Scientist: The target is human small ribosomal subunit protein eS12: AEEGIAAGGVMDVNTALQEVLKTALIHDGLARGIREAAKALDKRQAHLCVLASNCDEPMYVKLVEALCAEHQINLIKVDDNKKLGEWVGLCKIDREGKPRKVVGCSCVVVKDYGKESQAKDVIEEYFKCKK

The starting antibody Fv, numbered sequentially along each chain, is: VH: EVQLVQSGAEVKKPGESLKISCKGSGYSSTYYFIGWVRQMPGKGLEWMGIILIFASETRYSPSFQGQVTISADKSITTAYLQWSSLKASDTAMYYCARLGFGFGGGAFDLWGQGTLVTVSS VL: DIVMTQTPLSSPVTLGQPASISCRSSQSLLDSDGDNLLSWLQQRPGQPPRLLIYEASNRFSGVPDRFSGSGAGTDFTLKISRVEAEDVGVYYCMQDLKYTITFGGGTKVEIK

Modelled complex:
């Protein structure tokens, strides 16, 4: 169940993140992959950066973290680059319609949220509380 | 405007130390990687290592690990390549090049003019 | 290390005719984001290298459109549709998967 929040309650951050990424993907508002994400951050096109904790590109991780800090871009980490890849549509589909060989995604940047949503508000409130 | 400027040619004897430099100019960011590339006379290109300047984080080619030291001074956007004891086989052209997310997306999109190092008795 | 093998070693070409250079890697250059991390460099005589193509097929800024790159995985090709005098030099393929950078051995293009 993608709804971890009771009716009329507050959506949790993890569920909100997945909804934000889905909406942005549909509106072509994502930079997917650590190289494309770094480019978007450098060009100041980013509103949110999502970084996988298990990224095997440590020099790019340090670069992404520094760019987020310098440009005051909200950064949230997730545990698994395979999950992030699935959330942003980077998986291969076999002839039977099942996921086959998920392409991991080490970093995603939201350039355009697309629509206003409860999920977006949850993410924004999350970062206000961390400040 | 945007360029990498390397230190001048060097003539050295075996056993001497050497530190050559690569200074970025025309841009204000230290968020690029600088790689060092060797080209022996009449030969191809060999990657020696790479540094992320602002973090002084380095990665060496296995062929050059322990043979040279790559370092940086981020306050002047400069990367360095050092030998503690030169050998005649170190005679080569040494290039620095920028690798990053800018124009070229993970490729060497800006190259220095080269530093010729000659090591002979 | 990923081994990059270029063919031919030398490509003498009549002015105005096409040239084709092949690069084969010992393993796939496809990164986790689906990009092929293969670049092509040109080194004119007496000059430092310069970038021509990145991510297999993208022309770098200022590179004439007679240069094109193609291929995926382990097999890549650089084509020059009509060789000009200024295209004389040595061409290198390069991979930077996980920052374990290696170059091909080079292909010398010259006018015959």
């Amino acid at each position: 169940a993608e709804e971890g929040i009771a009716a009329g309650g507050v959506m949790d951050v993890n569920t909100a993140l997945q909804e934000v990424l889905k909406t942005a993907l549909i509106h072509d508002g994502l930079a997917r992959g650590i190289r494309e994400a770094a480019k978007a951050l450098d060009k100041r096109q980013a509103h949110l950066c999502v970084l996988a904790s298990n990224c095997d590109e440590p020099m790019y991780v340090k670069l992404v973290e520094a760019l987020c800090a310098e440009h005051q871009i909200n950064l949230i980490k997730v545990d698994d680059n395979k999950k992030l890849g699935e959330w942003v549509g980077l998986c291969k589909i076999d002839r039977e319609g099942k996921p086959r060989k998920v392409v991991g995604c080490s970093c995603v940047v939201v350039k355009d949220y697309g629509k206003e949503s409860q999920a977006k508000d949850v993410i924004e409130e999350y970062f206000k509380c961390k400040k | 405007e945007v360029q990498l400027v390397q230190s001048g040619a060097e003539v050295k004897k075996p056993g001497e130390s050497l530190k050559i430099s690569c200074k970025g100019s025309g841009y204000s960011s230290t968020y690029y990687f600088i790689g060092w590339v060797r080209q022996m006379p009449g030969k191809g290109l060999e990657w020696m290592g790479i540094i992320l300047i602002f973090a002084s984080e380095t990665r060496y080619s296995p062929s050059f690990q322990g043979q040279v030291t790559i370092s940086a001074d981020k306050s002047i956007t400069t990367a360095y390549l050092q030998w503690s004891s030169l050998k005649a086989s170190d005679t080569a052209m040494y290039y620095c090049a920028r690798l990053g997310f800018g124009f070229g997306g993970g490729a060497f999109d800006l190259w220095g003019q080269g530093t010729l190092v000659t090591v002979s008795s | 290390d990923i081994v990059m093998t270029q063919t031919p070693l030398s490509s003498p070409v009549t002015l105005g005719q096409p040239a084709s250079i092949s690069c084969r890697s010992s393993q796939s250059l496809l990164d986790s984001d689906g990009d092929n991390l293969l670049s092509w460099l040109q080194q004119r005589p007496g000059q430092p290298p310069r970038l021509l193509i990145y991510e297999a097929s993208n022309r770098f800024s200022g590179v004439p459109d007679r240069f094109s790159g193609s291929g995926a995985g382990t097999d890549f090709t650089l084509k020059i549709s009509r060789v000009e005098a200024e295209d004389v030099g040595v061409y290198y393929c390069m991979q930077d998967l996980k920052y374990t950078i290696t170059f091909g051995g080079g292909t010398k293009v010259e006018i015959k």

What is the site like?

Colleague: It is largely helical, with the target's Ile34, Met59, Tyr60, Leu63 and Leu67 among charged residues. All structures and binding outcomes here come from computation, not measurement. Each candidate is compared with the template, the best design so far.

Scientist: Do alanine in place of heavy-chain Tyr32 and asparagine in place of light-chain Tyr99 reduce affinity?

Colleague: No, predicted affinity increases, making this the template. The starting antibody has no reliable pose; now the asparagine rests against target Met59, while the alanine makes no lasting contact. Neither mutation can be credited alone.

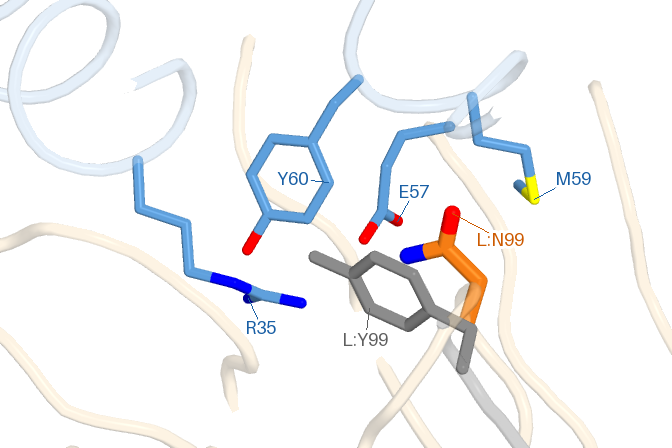
Asparagine (orange) in place of light-chain Tyr99 (gray), with target Arg35, Glu57, Met59 and Tyr60 (blue). In every panel, a dashed line is a polar contact in that particular model; some don't hold up in repeat predictions, and the text doesn't count them.

Scientist: How does glutamate in place of heavy-chain Phe103 affect recognition?

Colleague: Predicted recognition improves, and the mutation is kept. Neither residue consistently touches the target, so the contacts don't explain why.

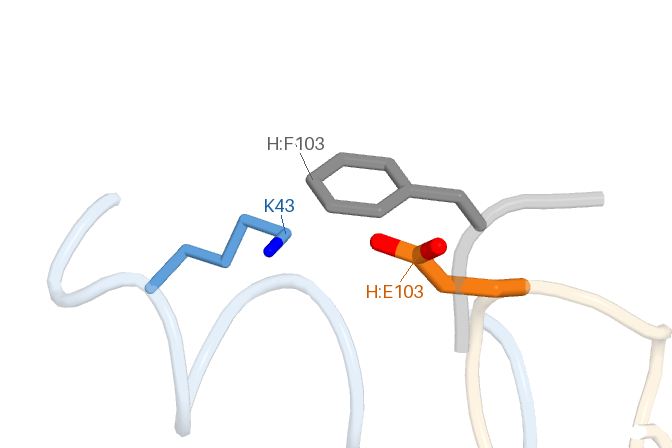
Glutamate in place of heavy-chain Phe103, old binder overlaid on the new pose, with target Lys43.

Scientist: Is binding preserved, improved or reduced with tyrosine in place of light-chain Asp33?

Colleague: Greatly reduced, in the prediction. The aspartate hydrogen-bonds to the backbone of target Ile34 and Ser106; with tyrosine, no credible pose emerges. A bulky ring probably cannot replace that compact acceptor.

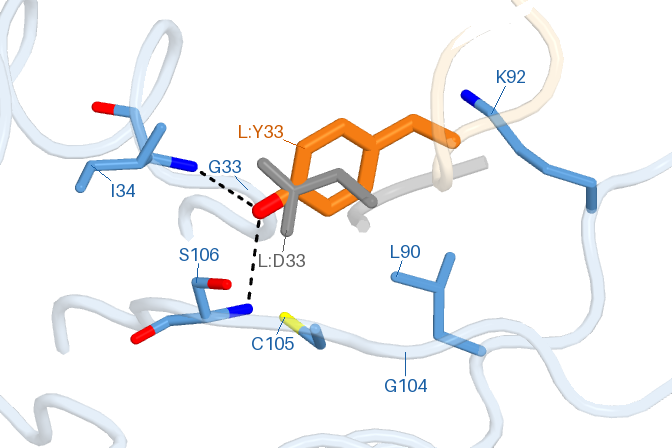
Tyrosine in place of light-chain Asp33, with target Gly33, Ile34 and Ser106.

Scientist: Should that same tyrosine, plus glutamine in place of heavy-chain Ala55, bind worse than the template?

Colleague: Yes, it is predicted to bind far worse, again without a reliable pose. The alanine only grazes target Lys62, and glutamine offers no rescue.

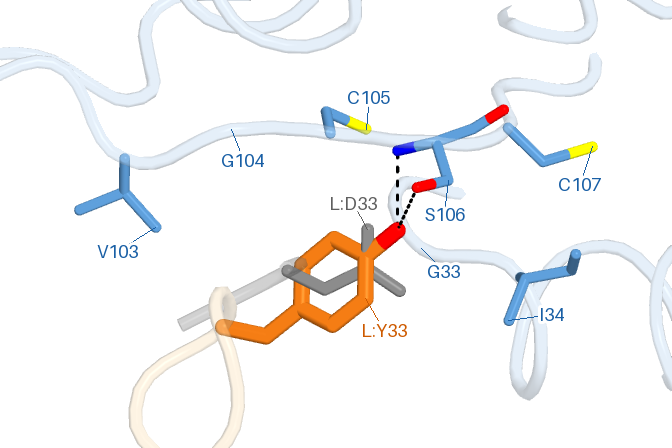
Tyrosine in place of light-chain Asp33, with target Ile34, Cys105 and Ser106.

Scientist: Would lysine in place of heavy-chain Tyr31 be a gain or a loss?

Colleague: Neither, as modelled, so the template stands. Lysine keeps tyrosine's packing against target Leu63 and Leu67 and adds a salt bridge to Glu70, without evident benefit.

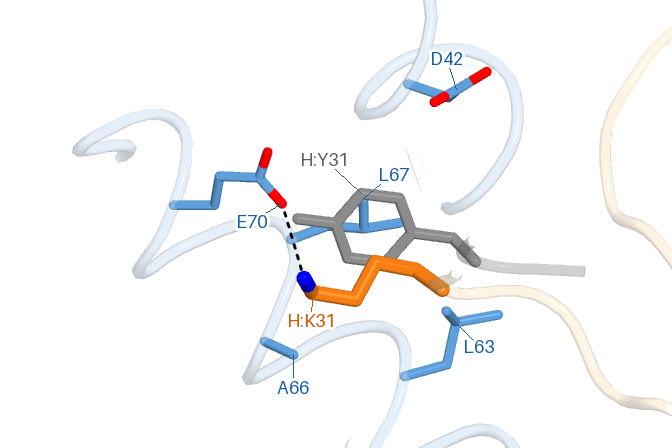
Lysine in place of heavy-chain Tyr31, with target Leu63, Leu67 and Glu70.

Scientist: Does tyrosine in place of heavy-chain Phe33 reduce affinity?

Colleague: Yes, predicted affinity falls sharply, and no dependable pose remains. Phenylalanine nestles against target Met59, Tyr60 and Leu63, where an added hydroxyl may lack room or a partner.

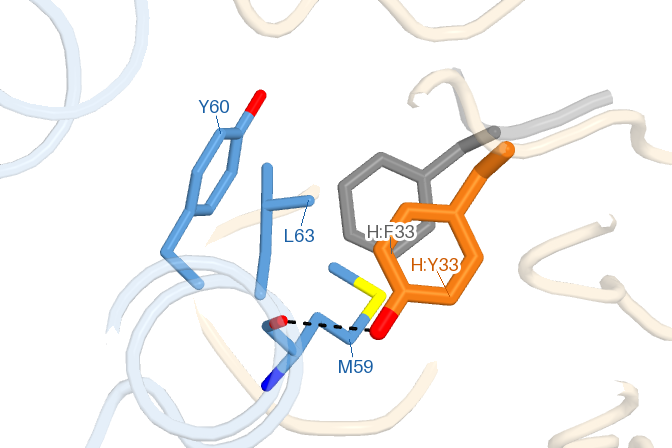
Tyrosine in place of heavy-chain Phe33, with target Met59, Tyr60 and Leu63.

Scientist: What happens to recognition with lysine in place of heavy-chain Tyr31 and serine in place of heavy-chain Gly106?

Colleague: Computed recognition looks essentially the same, so neither is adopted. Lysine again pairs with target Glu70, while serine, like glycine, only brushes Arg35.

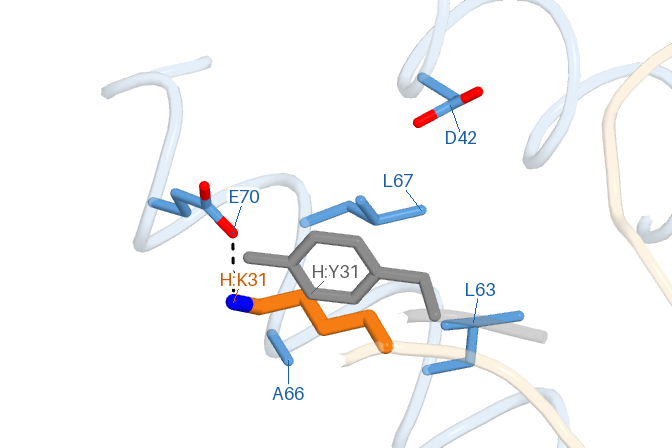
Lysine in place of heavy-chain Tyr31, with target Ala66, Leu67 and Glu70.

Scientist: Is binding preserved, improved or reduced when that lysine accompanies phenylalanine in place of light-chain Asn99?

Colleague: Slightly improved, by prediction, and both enter the template. Lysine now forms its salt bridge with target Asp42. Where asparagine meets target Tyr60, phenylalanine spans Glu57, Met59 and Tyr60, its backbone hydrogen-bonding to Glu57. Since lysine alone is neutral, the broader packing plausibly helps, though the two may cooperate.

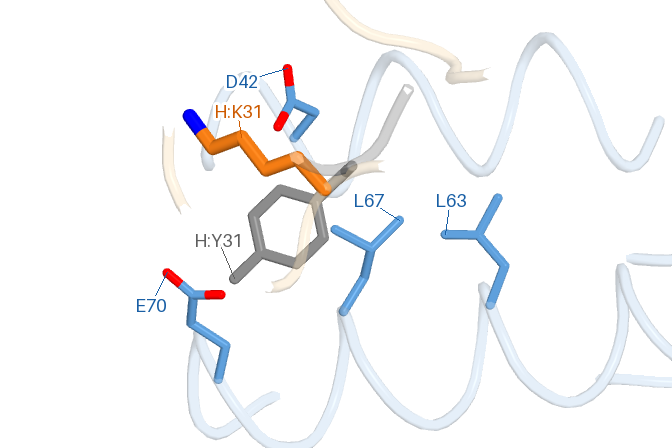
Lysine in place of heavy-chain Tyr31, with target Asp42, Leu63 and Leu67.

Scientist: Should a candidate with tryptophan in place of heavy-chain Arg59 and tyrosine in place of light-chain Phe99 bind worse?

Colleague: No, it is expected to bind about the same, and the template stays. Tryptophan trades a salt bridge with target Glu57 for packing against Met59 and Lys62, while tyrosine lies against Pro58 and Met59. Gains and losses may cancel.

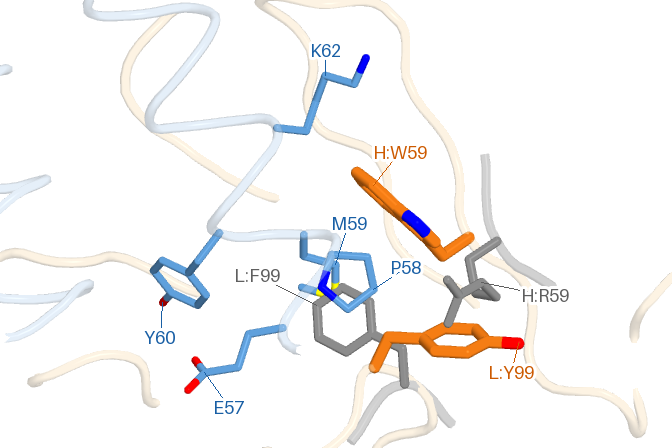
Tyrosine in place of light-chain Phe99 and tryptophan in place of heavy-chain Arg59, with target Glu57, Pro58, Met59 and Lys62.

Scientist: Would tyrosine in place of heavy-chain Ala32 be a gain or a loss?

Colleague: A predicted gain, so the original residue returns to the template. Alanine has no stable contact and tyrosine only skims target Leu63, but heavy-chain Phe101 now reaches target Ile34. The benefit may be indirect, through loop positioning.

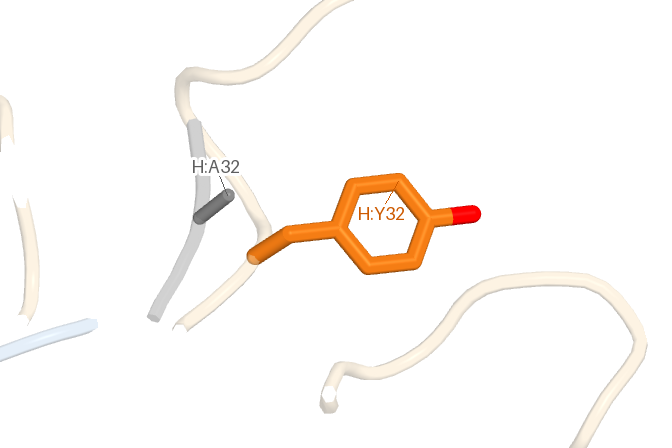
Tyrosine in place of heavy-chain Ala32, with no target residue near enough to draw.

Scientist: Does histidine in place of light-chain Lys98 reduce affinity?

Colleague: Yes, computed affinity drops steeply. Lysine's hydrogen bond to the backbone of target Asp56 disappears, histidine finds no steady partner, and the antibody shifts. Lysine's reach probably matters.

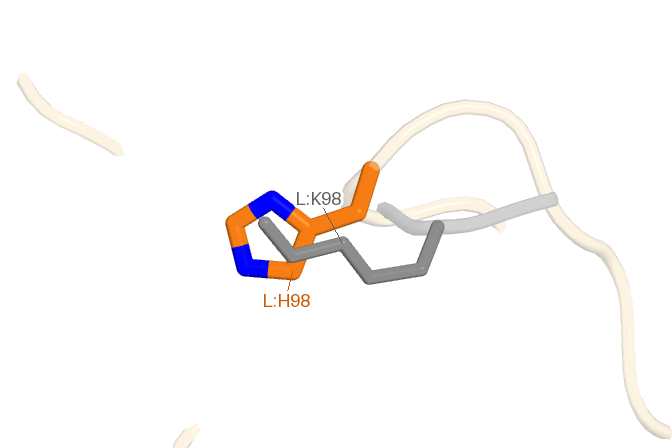
Histidine in place of light-chain Lys98, old binder overlaid on the new pose, with no target residue near enough to draw.

Scientist: How does valine in place of heavy-chain Phe101 affect recognition?

Colleague: Modelled recognition suffers. Valine keeps target Ala38 and Leu63 and picks up Asp42, but loses Ile34, Arg35 and Tyr60. It seems too small to cover the ring's territory.

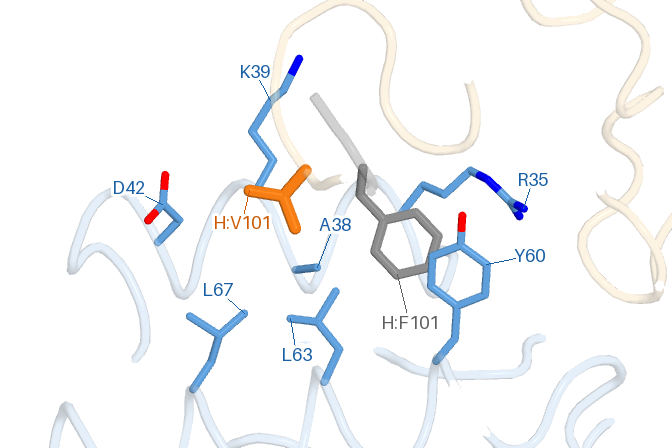
Valine in place of heavy-chain Phe101, with target Arg35, Ala38, Asp42, Tyr60 and Leu63.

Scientist: Is binding preserved, improved or reduced with histidine in place of light-chain Lys98 and leucine in place of light-chain Thr100?

Colleague: Reduced, the prediction says. Histidine hydrogen-bonds to target Glu57, apparently a poor substitute for the Asp56 backbone. Neither threonine nor leucine holds a contact.

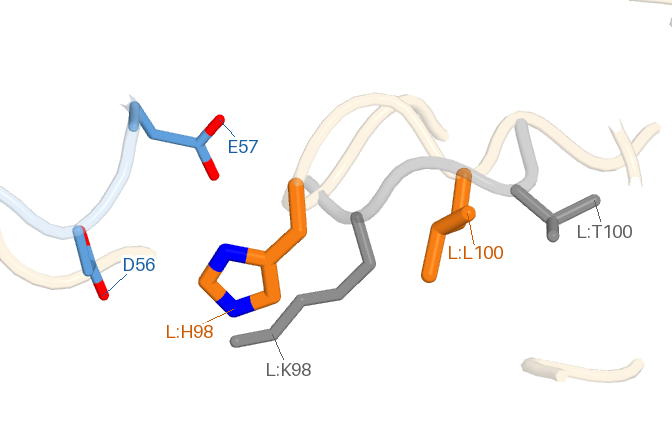
Histidine and leucine in place of light-chain Lys98 and Thr100, old binder overlaid on the new pose, with target Asp56 and Glu57.

Scientist: Should that histidine, with glycine in place of heavy-chain Phe54, bind worse than the template?

Colleague: Yes, weaker binding is predicted. Histidine again exchanges target Asp56 for Glu57, and heavy-chain position 54 has no persistent contact either way.

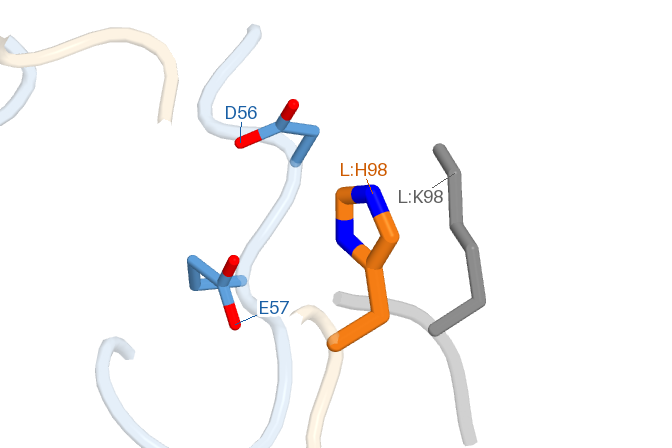
Histidine in place of light-chain Lys98, with target Asp56 and Glu57.

Scientist: Would histidine in place of heavy-chain Thr30 be a gain or a loss?

Colleague: Neither, as computed, so threonine stays. Histidine gives up packing against target Leu67 but keeps a hydrogen bond to Glu70, which may suffice.

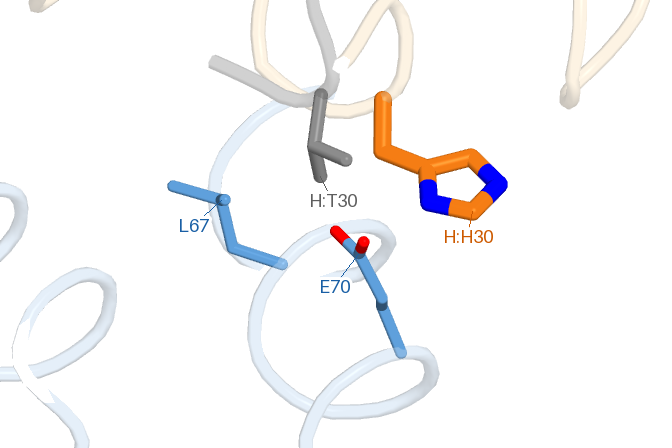
Histidine in place of heavy-chain Thr30, with target Leu67 and Glu70.

Scientist: Do glutamate in place of heavy-chain Ala55 and histidine in place of light-chain Lys98 reduce affinity?

Colleague: Yes, modelled affinity decreases. Glutamate loses alanine's faint touch on target Ala66, and histidine bonds to Glu57. Every candidate with this histidine lacks lysine's bond to target Asp56, a likely shared cause.

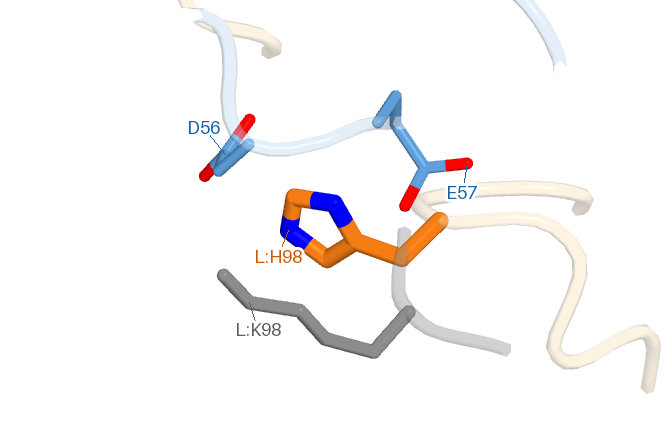
Histidine in place of light-chain Lys98, with target Asp56 and Glu57.

Scientist: What does tyrosine in place of light-chain Phe99 do to recognition on its own?

Colleague: Predicted recognition suffers badly. The antibody repositions, and the residue gains target Ile34 but loses Met59 and the hydrogen bond to Glu57. The hydroxyl may be hard to accommodate, though context matters: an earlier template tolerates it alongside heavy-chain Trp59.

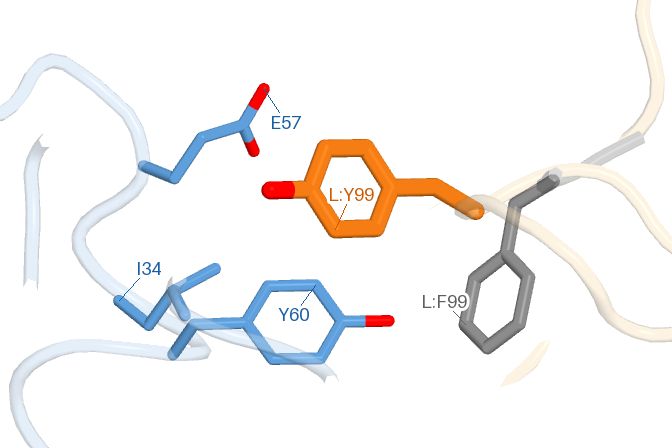
Tyrosine in place of light-chain Phe99, old binder overlaid on the new pose, with target Ile34, Glu57 and Tyr60.

Scientist: Is binding preserved, improved or reduced with glycine in place of light-chain Phe99?

Colleague: Reduced, as modelled. This position's contacts with target Glu57, Met59 and Tyr60 vanish and the pose moves, suggesting that the ring helps seat the antibody.

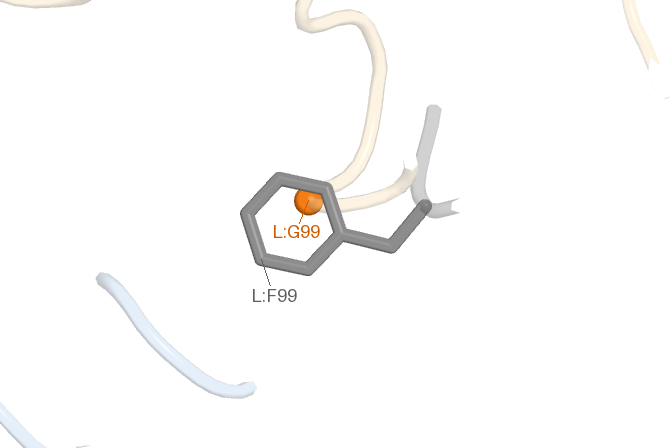
Glycine in place of light-chain Phe99, old binder overlaid on the new pose, with no target residue near enough to draw.

Scientist: Which design is best overall?

Colleague: The template carrying heavy-chain Lys31 and Glu103 and light-chain Phe99: VH: EVQLVQSGAEVKKPGESLKISCKGSGYSSTKYFIGWVRQMPGKGLEWMGIILIFASETRYSPSFQGQVTISADKSITTAYLQWSSLKASDTAMYYCARLGFGEGGGAFDLWGQGTLVTVSS VL: DIVMTQTPLSSPVTLGQPASISCRSSQSLLDSDGDNLLSWLQQRPGQPPRLLIYEASNRFSGVPDRFSGSGAGTDFTLKISRVEAEDVGVYYCMQDLKFTITFGGGTKVEIK

It is predicted to bind far better than the start, with moderate confidence in its interface.

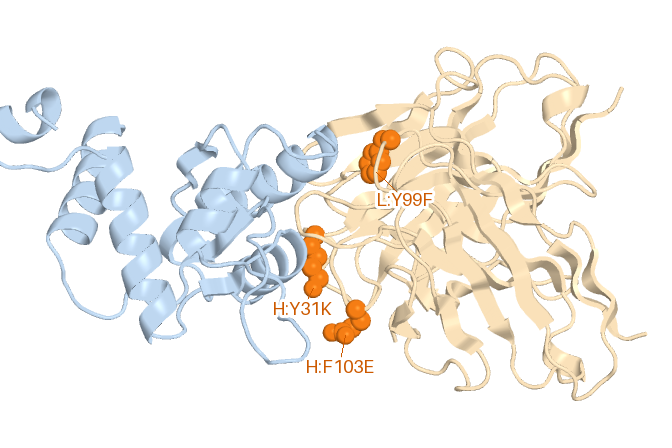
The final complex, target pale blue and binder pale orange, with side chains that differ from the start as orange spheres.

Scientist: What does this target want from a binder?

Colleague: The predictions favor phenylalanines at heavy-chain 33 and 101 and light-chain 99, together covering target Met59, Tyr60 and Leu63. Around them, they favor side chains that hydrogen-bond to the target's backbone: compact light-chain Asp33 and long light-chain Lys98. Heavy-chain 30 accepts threonine or histidine as a partner for target Glu70.

Modelled salt bridges join heavy-chain Lys31, Glu57 and Arg59 to target Asp42, Lys62 and Glu57, respectively, and light-chain Glu55 to target Arg35, though adding a bridge need not help. Heavy-chain Tyr32 and Glu103 are favored despite little or no contact.

In this template, the predictions argue against adding a hydroxyl at heavy-chain 33 or light-chain 99, shrinking heavy-chain 101 or light-chain 99, and putting tyrosine at light-chain 33 or histidine at light-chain 98.